# Fitting a helical minibinder to a charged surface of a bacterial N-acetyltransferase

A protein surface rich in glutamate and lysine poses an awkward chemical problem. Its charges are already well solvated, so a binder must repay the water it displaces with accurately placed polar partners and whatever nonpolar packing is available. The site considered here, on a bacterial N-acetyltransferase, was of this kind, with a few hydrophobic side chains scattered among many charged ones.

The target sequence was: MQFNIRKFLREDKFEILSMMKVFYSSEAVFTNGSEEIFKRDFEACIENNPYVEGYTFEKDTKILGYAMLAKSFSTEFGKTCIWLEDLYLKPEFRGKGIIPKVIKHVEDNYKDCILRLEVEDENTHAVHVYEKSGFSRLPYVEMKKEL

The starting minibinder, 92 residues long, was: SEEAKKAFHERLQEIFAAMDEQIETMEKLDYDPEKLKEFREQVKKFKEEFKKLKEEGFNDEPKAMKFLREALAFQNKLYDLMEERKKEKAAQ

Predicted complex (target, then binder):
Amino acid sequence: MQFNIRKFLREDKFEILSMMKVFYSSEAVFTNGSEEIFKRDFEACIENNPYVEGYTFEKDTKILGYAMLAKSFSTEFGKTCIWLEDLYLKPEFRGKGIIPKVIKHVEDNYKDCILRLEVEDENTHAVHVYEKSGFSRLPYVEMKKEL
Amino acid sequence: SEEAKKAFHERLQEIFAAMDEQIETMEKLDYDPEKLKEFREQVKKFKEEFKKLKEEGFNDEPKAMKFLREALAFQNKLYDLMEERKKEKAAQ
Repeated sequence: MQFNIRKFLREDKFEILSMMKVFYSSEAVFTNGSEEIFKRDFEACIENNPYVEGYTFEKDTKILGYAMLAKSFSTEFGKTCIWLEDLYLKPEFRGKGIIPKVIKHVEDNYKDCILRLEVEDENTHAVHVYEKSGFSRLPYVEMKKEL
Repeated sequence: SEEAKKAFHERLQEIFAAMDEQIETMEKLDYDPEKLKEFREQVKKFKEEFKKLKEEGFNDEPKAMKFLREALAFQNKLYDLMEERKKEKAAQ
């Protein structure tokens, strides 16, 4: 299926936030987020925050889904690290080969980088898909502390 | 193309439905009735203009795209006002 990948535009706000709400409420994501978090994420992308990019998938003015990428530098690998934070398709556009093309687009635009993502161990199907796509497991436990 | 025109039609119908839902939600939250009347009149104007674009066959692409951007801007305005009202009610 042919489609365009473009950065978020301000007029996308309601639809992107609506998709974030669905994505973070699904069984694919452990945390639920909040409306305030989604607004901050969207605004960061619009304001060209250097650590995040938002992408809209579009065909014939119809929005198919979105991605959010976070950027960091991995001192372990000495390379820019691109995090696939969100990767979401509306149900009616799934199974049409869109996700592999989005991943390919990221690979083509971020040469000599490390791609990372988070997936729950219990999601064995997704882990299998990503391993077949060339991802390898890392042995670390993720921890957070709010400051 | 005919598929692109169909997709444009469907997207605008979804936008209008979202506008109507947003206004309905604000009404349930006791938003200013005079403002709600103004918002409903604006939605009606968008729907009337959309009907004219449909009768023209969506052949003037710059005009159609301008209309879409204007409709999206208003939908986002309604969304922001609705969310602000929800916060006000939650603080009561």

All structures and effects on binding described here were predicted by computation, and none was measured in the laboratory. Each mutant was made from, and compared with, the best design up to that point, called the parent.

The binder met the target with helices 1 and 3. Helix 1 lay against target Asp60 to Ile63 and reached target Phe14 and Glu15. Helix 3 ran from target Thr61, past the helical stretch from Glu11 to Leu17, to target Glu35, Glu36 and Lys39.

## The surroundings of target Phe14

The first mutant changed alanine 18 to serine and glutamine 22 to phenylalanine, both in helix 1. The predicted effect was positive, and it became the parent. Ala18 had rested against target Phe14, which Ser18 only grazed, whereas Phe22 packed against a ring that Gln22 had scarcely reached. Binder Glu83 also lost its packing with target Lys39. Covering one aromatic ring with another plausibly explained the gain, although neither mutation was tested alone.

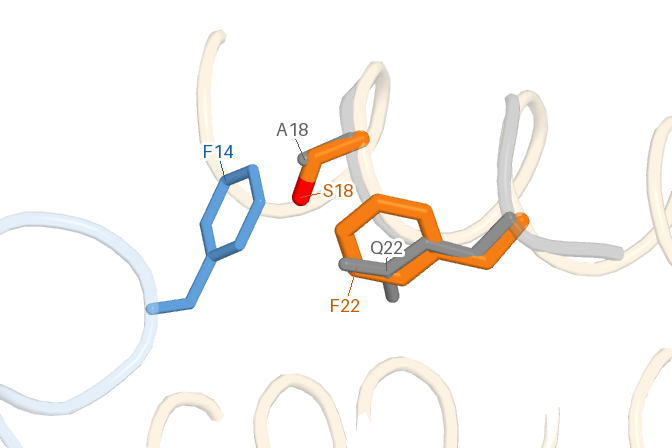
Alanine 18 to serine and glutamine 22 to phenylalanine are shown beside target Phe14, with old side chains in gray, new ones in orange and target residues in blue. In every panel, a dashed line is a polar contact in that particular model; only those that persist from model to model count as bonds in the text.

Changing asparagine 76 to tyrosine in helix 3 was predicted to be very harmful. Asn76 had hydrogen-bonded to the backbone of target Glu11 and Phe14, and the mutant could not be placed reliably on the target. A short amide can approach a backbone closely, and a bulky phenol probably could neither fit there nor reproduce those bonds.

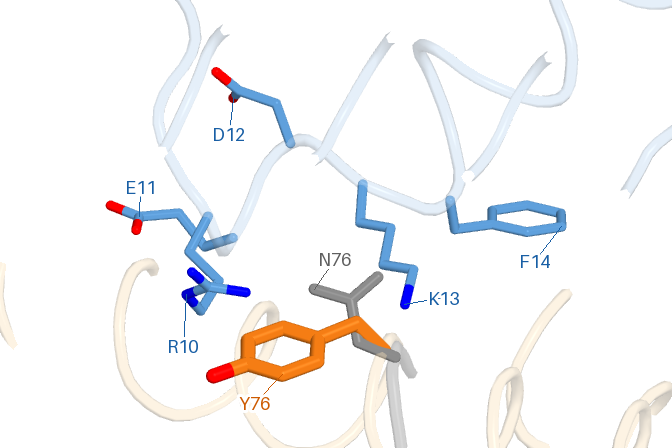
Asparagine 76 to tyrosine is shown against target Arg10 through Phe14.

The next mutant combined alanine 7 to leucine and glutamate 10 to tyrosine in helix 1 with tyrosine 79 to lysine and lysine 87 to proline in helix 3. The modelled interaction became much weaker, with no dependable binding geometry. In the parent, Ala7 had touched target Asp60, while Glu10 and Lys87 had formed salt bridges with target Lys62 and Glu36, respectively. Tyr79 had lain against target Phe14 and Leu17 and hydrogen-bonded to target Glu35. Lost charge pairs, lost packing or a helix-breaking proline could each have contributed.

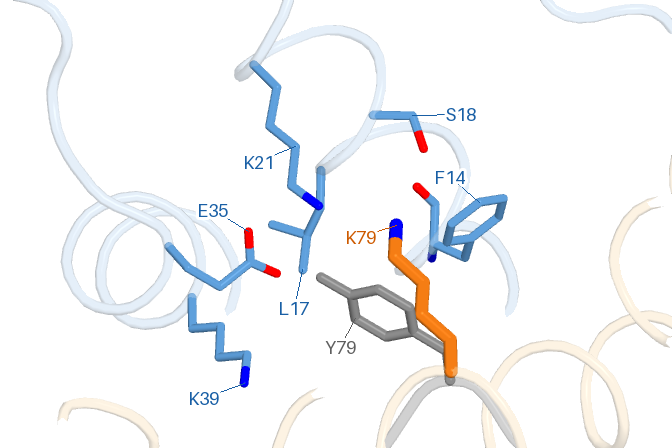
Tyrosine 79 to lysine is overlaid on the parent's pose, near target Phe14, Leu17, Glu35 and Lys39.

A single mutation, tyrosine 79 to asparagine, was expected to reduce affinity. Asn79 still touched target Phe14 but no longer reached Leu17 or bonded to Glu35. Tyrosine apparently suited this spot because its ring covered nonpolar surface while its hydroxyl extended to a carboxylate.

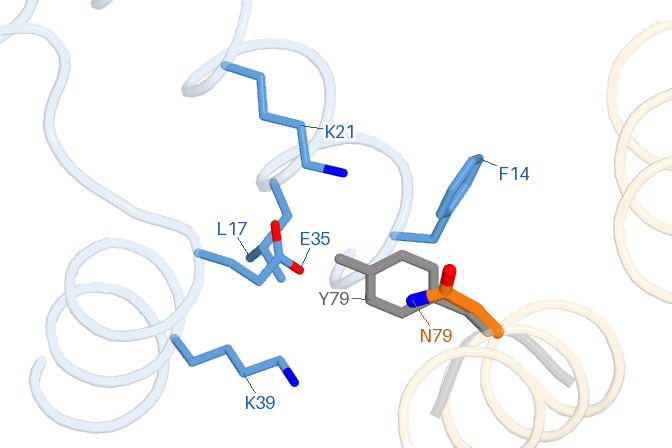
Tyrosine 79 to asparagine is shown with target Phe14, Leu17, Lys21, Glu35 and Lys39.

## The target's Asp60 loop and the charged margins

Glutamate 3 to lysine, phenylalanine 8 to leucine and arginine 11 to isoleucine in helix 1 were combined with methionine 65 to histidine in helix 3. Their predicted effect was strongly negative, and no convincing complex emerged. Glu3 and Phe8 had only brushed the target loop, and Met65 had leaned on target Thr61. Arg11 had done more, pairing with target Glu15, hydrogen-bonding to the backbone of Thr61 and packing against Thr61 and Ile63. Isoleucine could supply none of that polar chemistry, making it a likely but unproven cause.

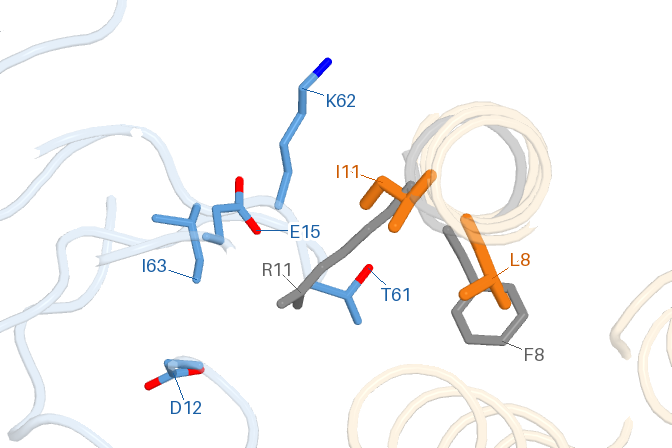
Arginine 11 to isoleucine and phenylalanine 8 to leucine are shown near target Asp12, Glu15 and Thr61 through Ile63.

With aspartate 80 to glutamine in helix 3, the modelled interaction got weaker. Asp80 had formed a salt bridge with target Lys13, whereas Gln80 found no lasting partner. This suggested that a neutral polar group was a poor substitute for the negative charge.

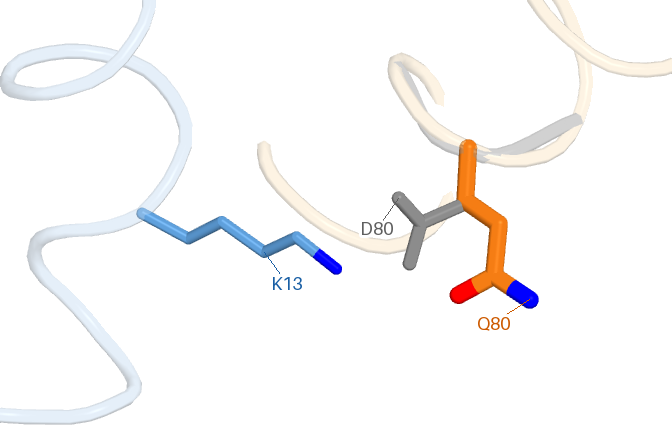
Aspartate 80 to glutamine is shown beside target Lys13.

Another mutant carried phenylalanine 8 to isoleucine, glutamate 10 to glutamine, glutamine 75 to asparagine and glutamate 83 to lysine. It was expected to reduce affinity sharply, and its position on the target was uncertain. The mutations neutralized the partner of target Lys62 and shortened a helix 3 side chain that had touched target Phe14. Lys83 might have relieved the repulsion between Glu83 and target Glu35, but any such benefit did not rescue the combination.

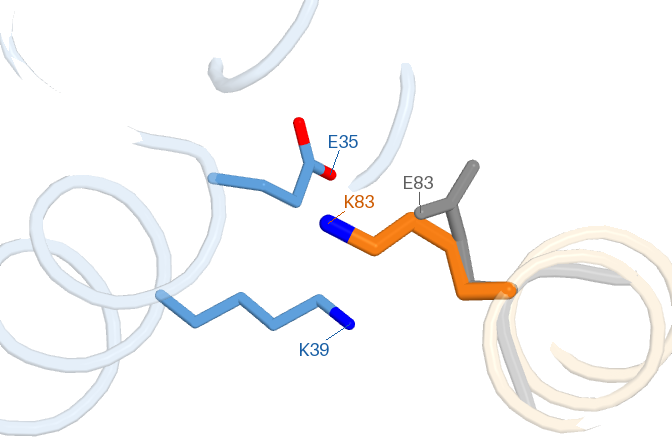
Glutamate 83 to lysine is superimposed on the parent's pose beside target Glu35 and Lys39.

Near the start of helix 1, alanine 4 to glutamate was predicted to be harmful. Both side chains packed against target Asp60, but glutamate brought its own negative charge close to that carboxylate. Repulsion was the simplest explanation for preferring the small, neutral alanine.

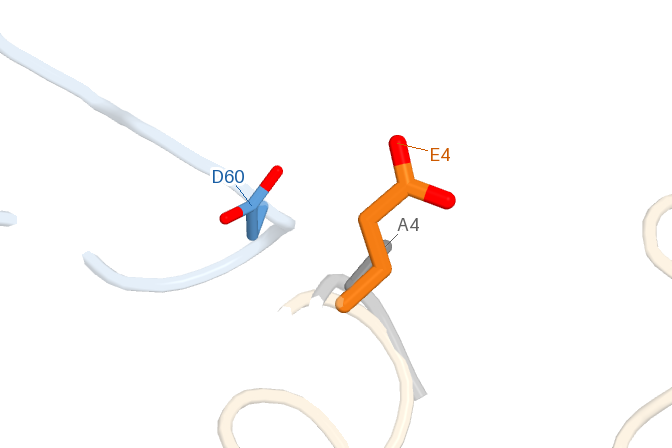
Alanine 4 to glutamate is shown next to target Asp60.

## The middle of binder helix 3 and its neighbours

Phenylalanine 22 to tryptophan, paired with leucine 72 to phenylalanine, made the modelled interaction far weaker. Phe22 had packed against target Phe14 and Leu72 against target Glu11, but the mutant had no well-defined placement. Both side chains grew, so crowding at either site was plausible.

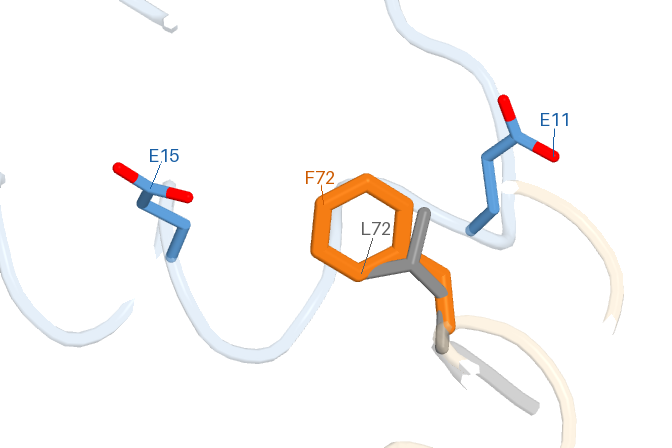
Leucine 72 to phenylalanine is shown with target Glu11 and Glu15.

Glutamate 10 to glutamine, leucine 68 to alanine, asparagine 76 to histidine and aspartate 80 to arginine together had a large negative predicted effect. No reliable complex was obtained. The replaced residues had supplied salt bridges to target Lys62 and Lys13, packing against target Thr61, and hydrogen bonds to the target backbone. With so much disturbed, no individual mutation could be blamed.

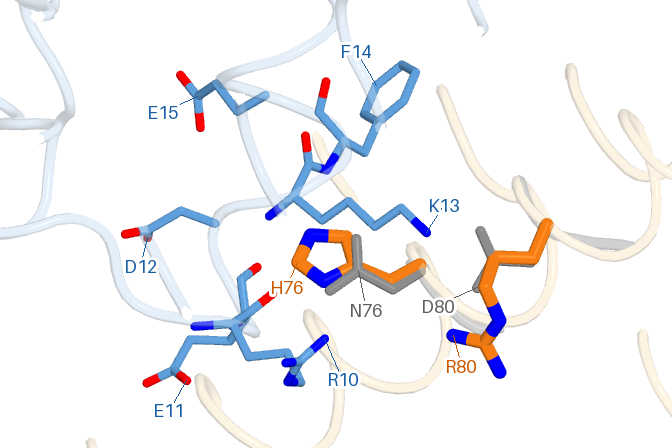
Asparagine 76 to histidine and aspartate 80 to arginine are overlaid on the parent's pose along target Arg10 through Glu15.

Glutamine 75 to glycine was expected to enhance affinity, and this mutant became the parent, retaining Ser18 and Phe22. Gln75 had rested on target Phe14, which Gly75 hardly reached. Elsewhere, binder Glu14 gained a salt bridge with target Lys90 but also approached target Glu92, and binder Arg11 came near target Arg6. Binder Arg11 and Leu68 both stopped packing against target Thr61. These mixed changes did not clearly explain the gain. Glycine usually destabilizes a helix, but removing the side chain may have let the binder settle differently.

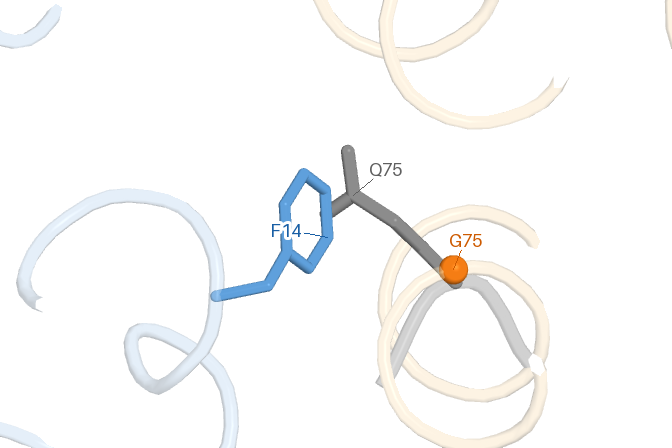
Glutamine 75 to glycine is shown beside target Phe14.

In this background, aspartate 80 to arginine was predicted to be severely harmful. The mutant lacked a credible binding arrangement, and the acidic partner of target Lys13 had become a cation. Charge reversal thus appeared more costly than the earlier neutralization, as would follow if repulsion were added to the loss of attraction.

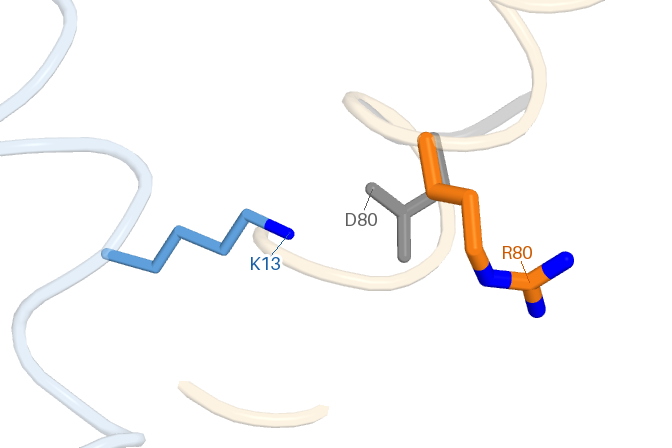
Aspartate 80 to arginine is shown with target Lys13.

Leucine 72 to phenylalanine, now tested alone, was expected to reduce affinity greatly. In this parent Leu72 fitted against both Glu11 and Phe14 of the target, and the mutant could not be positioned with confidence. The rigid ring was therefore disruptive even without Trp22, probably because it did not fit the space that leucine occupied.

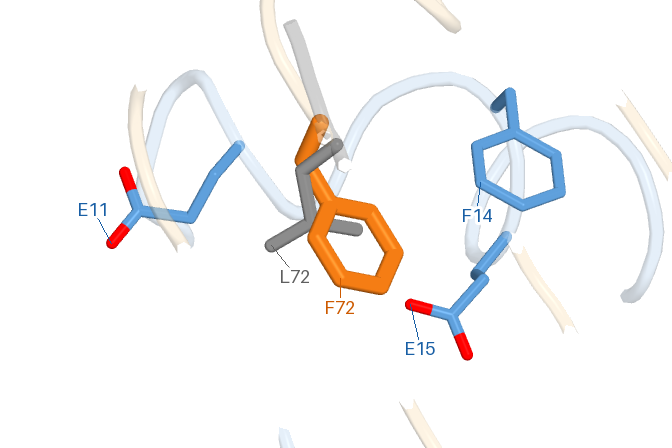
Leucine 72 to phenylalanine is shown among target Glu11, Phe14 and Glu15.

## Along both binder helices

Glutamate 10 to alanine and arginine 11 to tyrosine had a strongly negative predicted effect. The mutations removed the charges that paired helix 1 with target Lys62 and Glu15, along with the side chain that bonded to the backbone of target Thr61, and the binding geometry became uncertain. These adjacent residues probably helped to hold the helix in register, though their contributions were not separated.

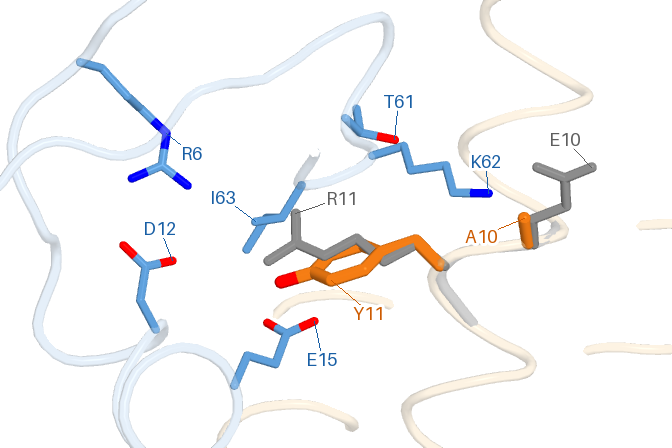
Arginine 11 to tyrosine and glutamate 10 to alanine are overlaid on the parent's pose near target Arg6, Glu15, Thr61, Lys62 and Ile63.

When glutamate 3 to glycine was combined with glutamate 83 to lysine, the modelled interaction got weaker. The local electrostatics looked favorable, since Gly3 removed an acid from beside target Asp60 and Lys83 formed a salt bridge with target Glu35. However, the bridge that Glu83 made with target Lys39 in this parent disappeared, as did the hydrogen bond from binder Tyr79 to target Glu35. Lysine may have competed with tyrosine for that carboxylate, or glycine may have loosened helix 1.

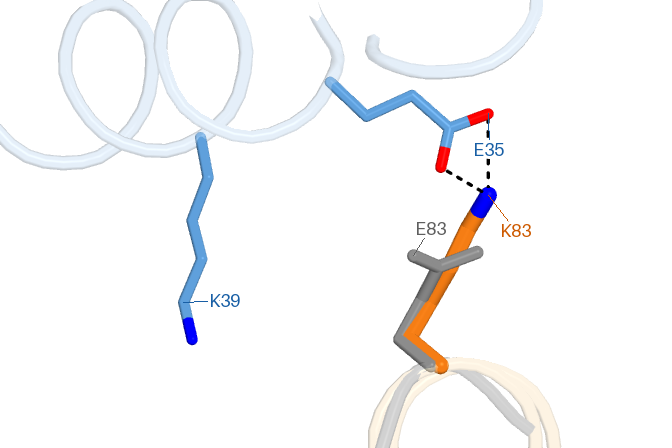
Glutamate 83 to lysine is shown with target Glu35 and Lys39.

A mutant bearing glutamate 3 to tryptophan, glutamate 10 to glutamine, leucine 72 to proline and glutamate 83 to serine was predicted to be very harmful. Trp3 spread over target Met1, Lys59 and Asp60. Binder Ile15, Leu68 and Asn76 gained contacts with target Glu15, Thr61 and the Arg10 backbone, respectively, while binder Met65 left Thr61. Gln10 and Ser83 offered only hydrogen bonds in place of the salt bridges to target Lys62 and Lys39, and Pro72 kept contact with target Glu11 but lost Phe14. Lost charge pairing and a mid-helix proline plausibly outweighed the added contacts.

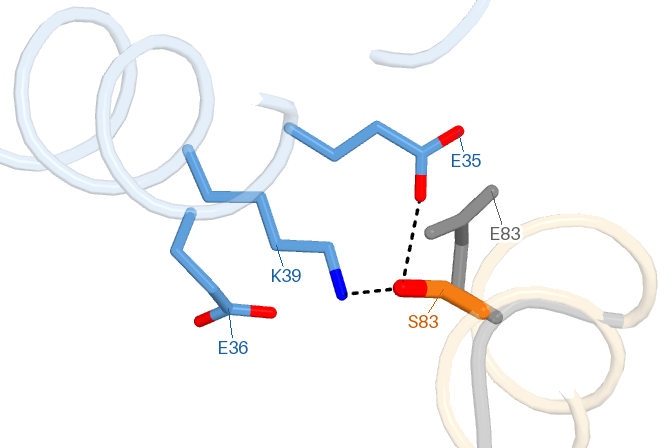
Glutamate 83 to serine is shown near target Glu35, Glu36 and Lys39.

Leucine 72 to tryptophan was expected to reduce affinity steeply. Where leucine had nestled against target Glu11 and Phe14, the indole yielded no trustworthy complex. Like the phenylalanine result, this suggested too little room for an aromatic side chain.

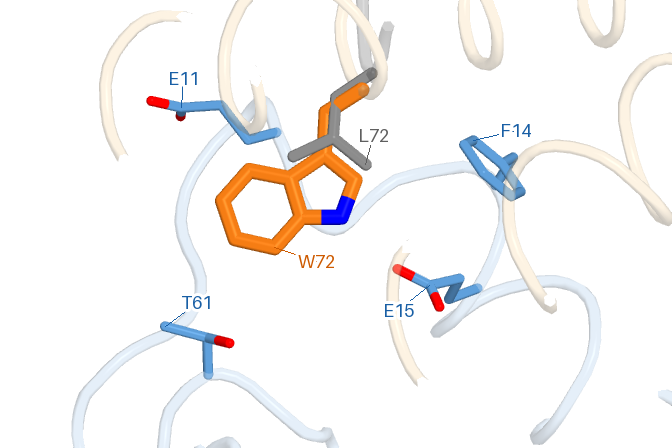
Leucine 72 to tryptophan is shown with target Glu11, Phe14, Glu15 and Thr61.

Aspartate 32 to proline, in a binder loop, was combined with glutamate 61 to lysine, methionine 82 to alanine and glutamate 83 to aspartate in helix 3. The modelled interaction got stronger, and all four mutations were kept. Positions 32, 61 and 82 had no persistent contact with the target before or after. Asp83 preserved the packing and salt bridge with target Lys39 and withdrew from target Glu35, although it now lay near Glu36. Binder Ala7 gained packing against target Lys62, and binder Lys87 approached the similarly charged target Lys39. The shorter acid may have fitted better, but indirect effects of the other mutations could not be excluded.

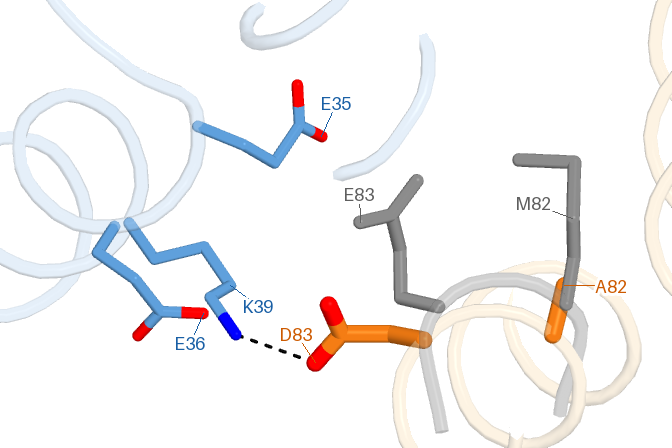
Glutamate 83 to aspartate and methionine 82 to alanine are shown near target Glu35, Glu36 and Lys39.

## The interface as a whole

This last mutant was the best design overall, with a modelled interaction far stronger than that of the starting binder. It carried Ser18, Phe22, Pro32, Lys61, Gly75, Ala82 and Asp83.

Its sequence was: SEEAKKAFHERLQEIFASMDEFIETMEKLDYPPEKLKEFREQVKKFKEEFKKLKEEGFNDKPKAMKFLREALAFGNKLYDLADERKKEKAAQ

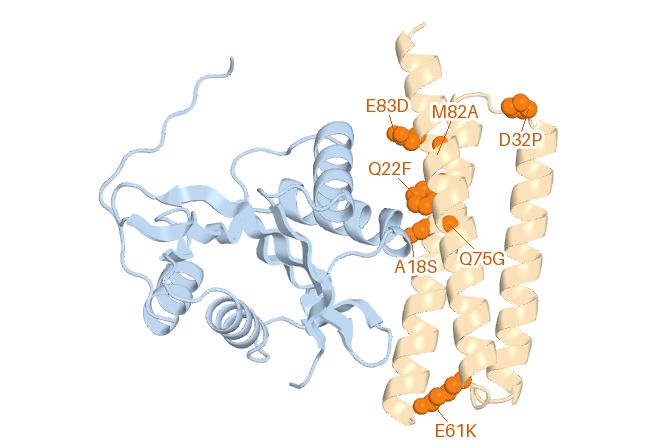
The whole final complex is shown with the target in pale blue, the binder in pale orange and side chains that differ from the start as orange spheres.

The predictions favored a binder that enclosed target Phe14 without crowding it. Single mutations gave the clearest support to helix 3: an aliphatic leucine at 72, a small backbone-binding amide at 76, a tyrosine at 79 reaching target Leu17 and Glu35, and an acid at 80 facing target Lys13. Glycine was also preferred to glutamine at 75. Combined mutants gave more tentative support to phenylalanine at 22, to Glu10 and Arg11 opposite target Lys62 and Glu15, and to a short acid at 83 beside target Lys39.

The predictions disfavored aromatic bulk at binder positions 72 and 76, a short side chain at 79, a neutral or positive residue at 80, and an acid at 4 next to target Asp60. Proline within helix 3 appeared only in much poorer mutants, though never alone. Overall, they favored keeping the backbone hydrogen bonds and matched charges while adjusting the fit around target Phe14.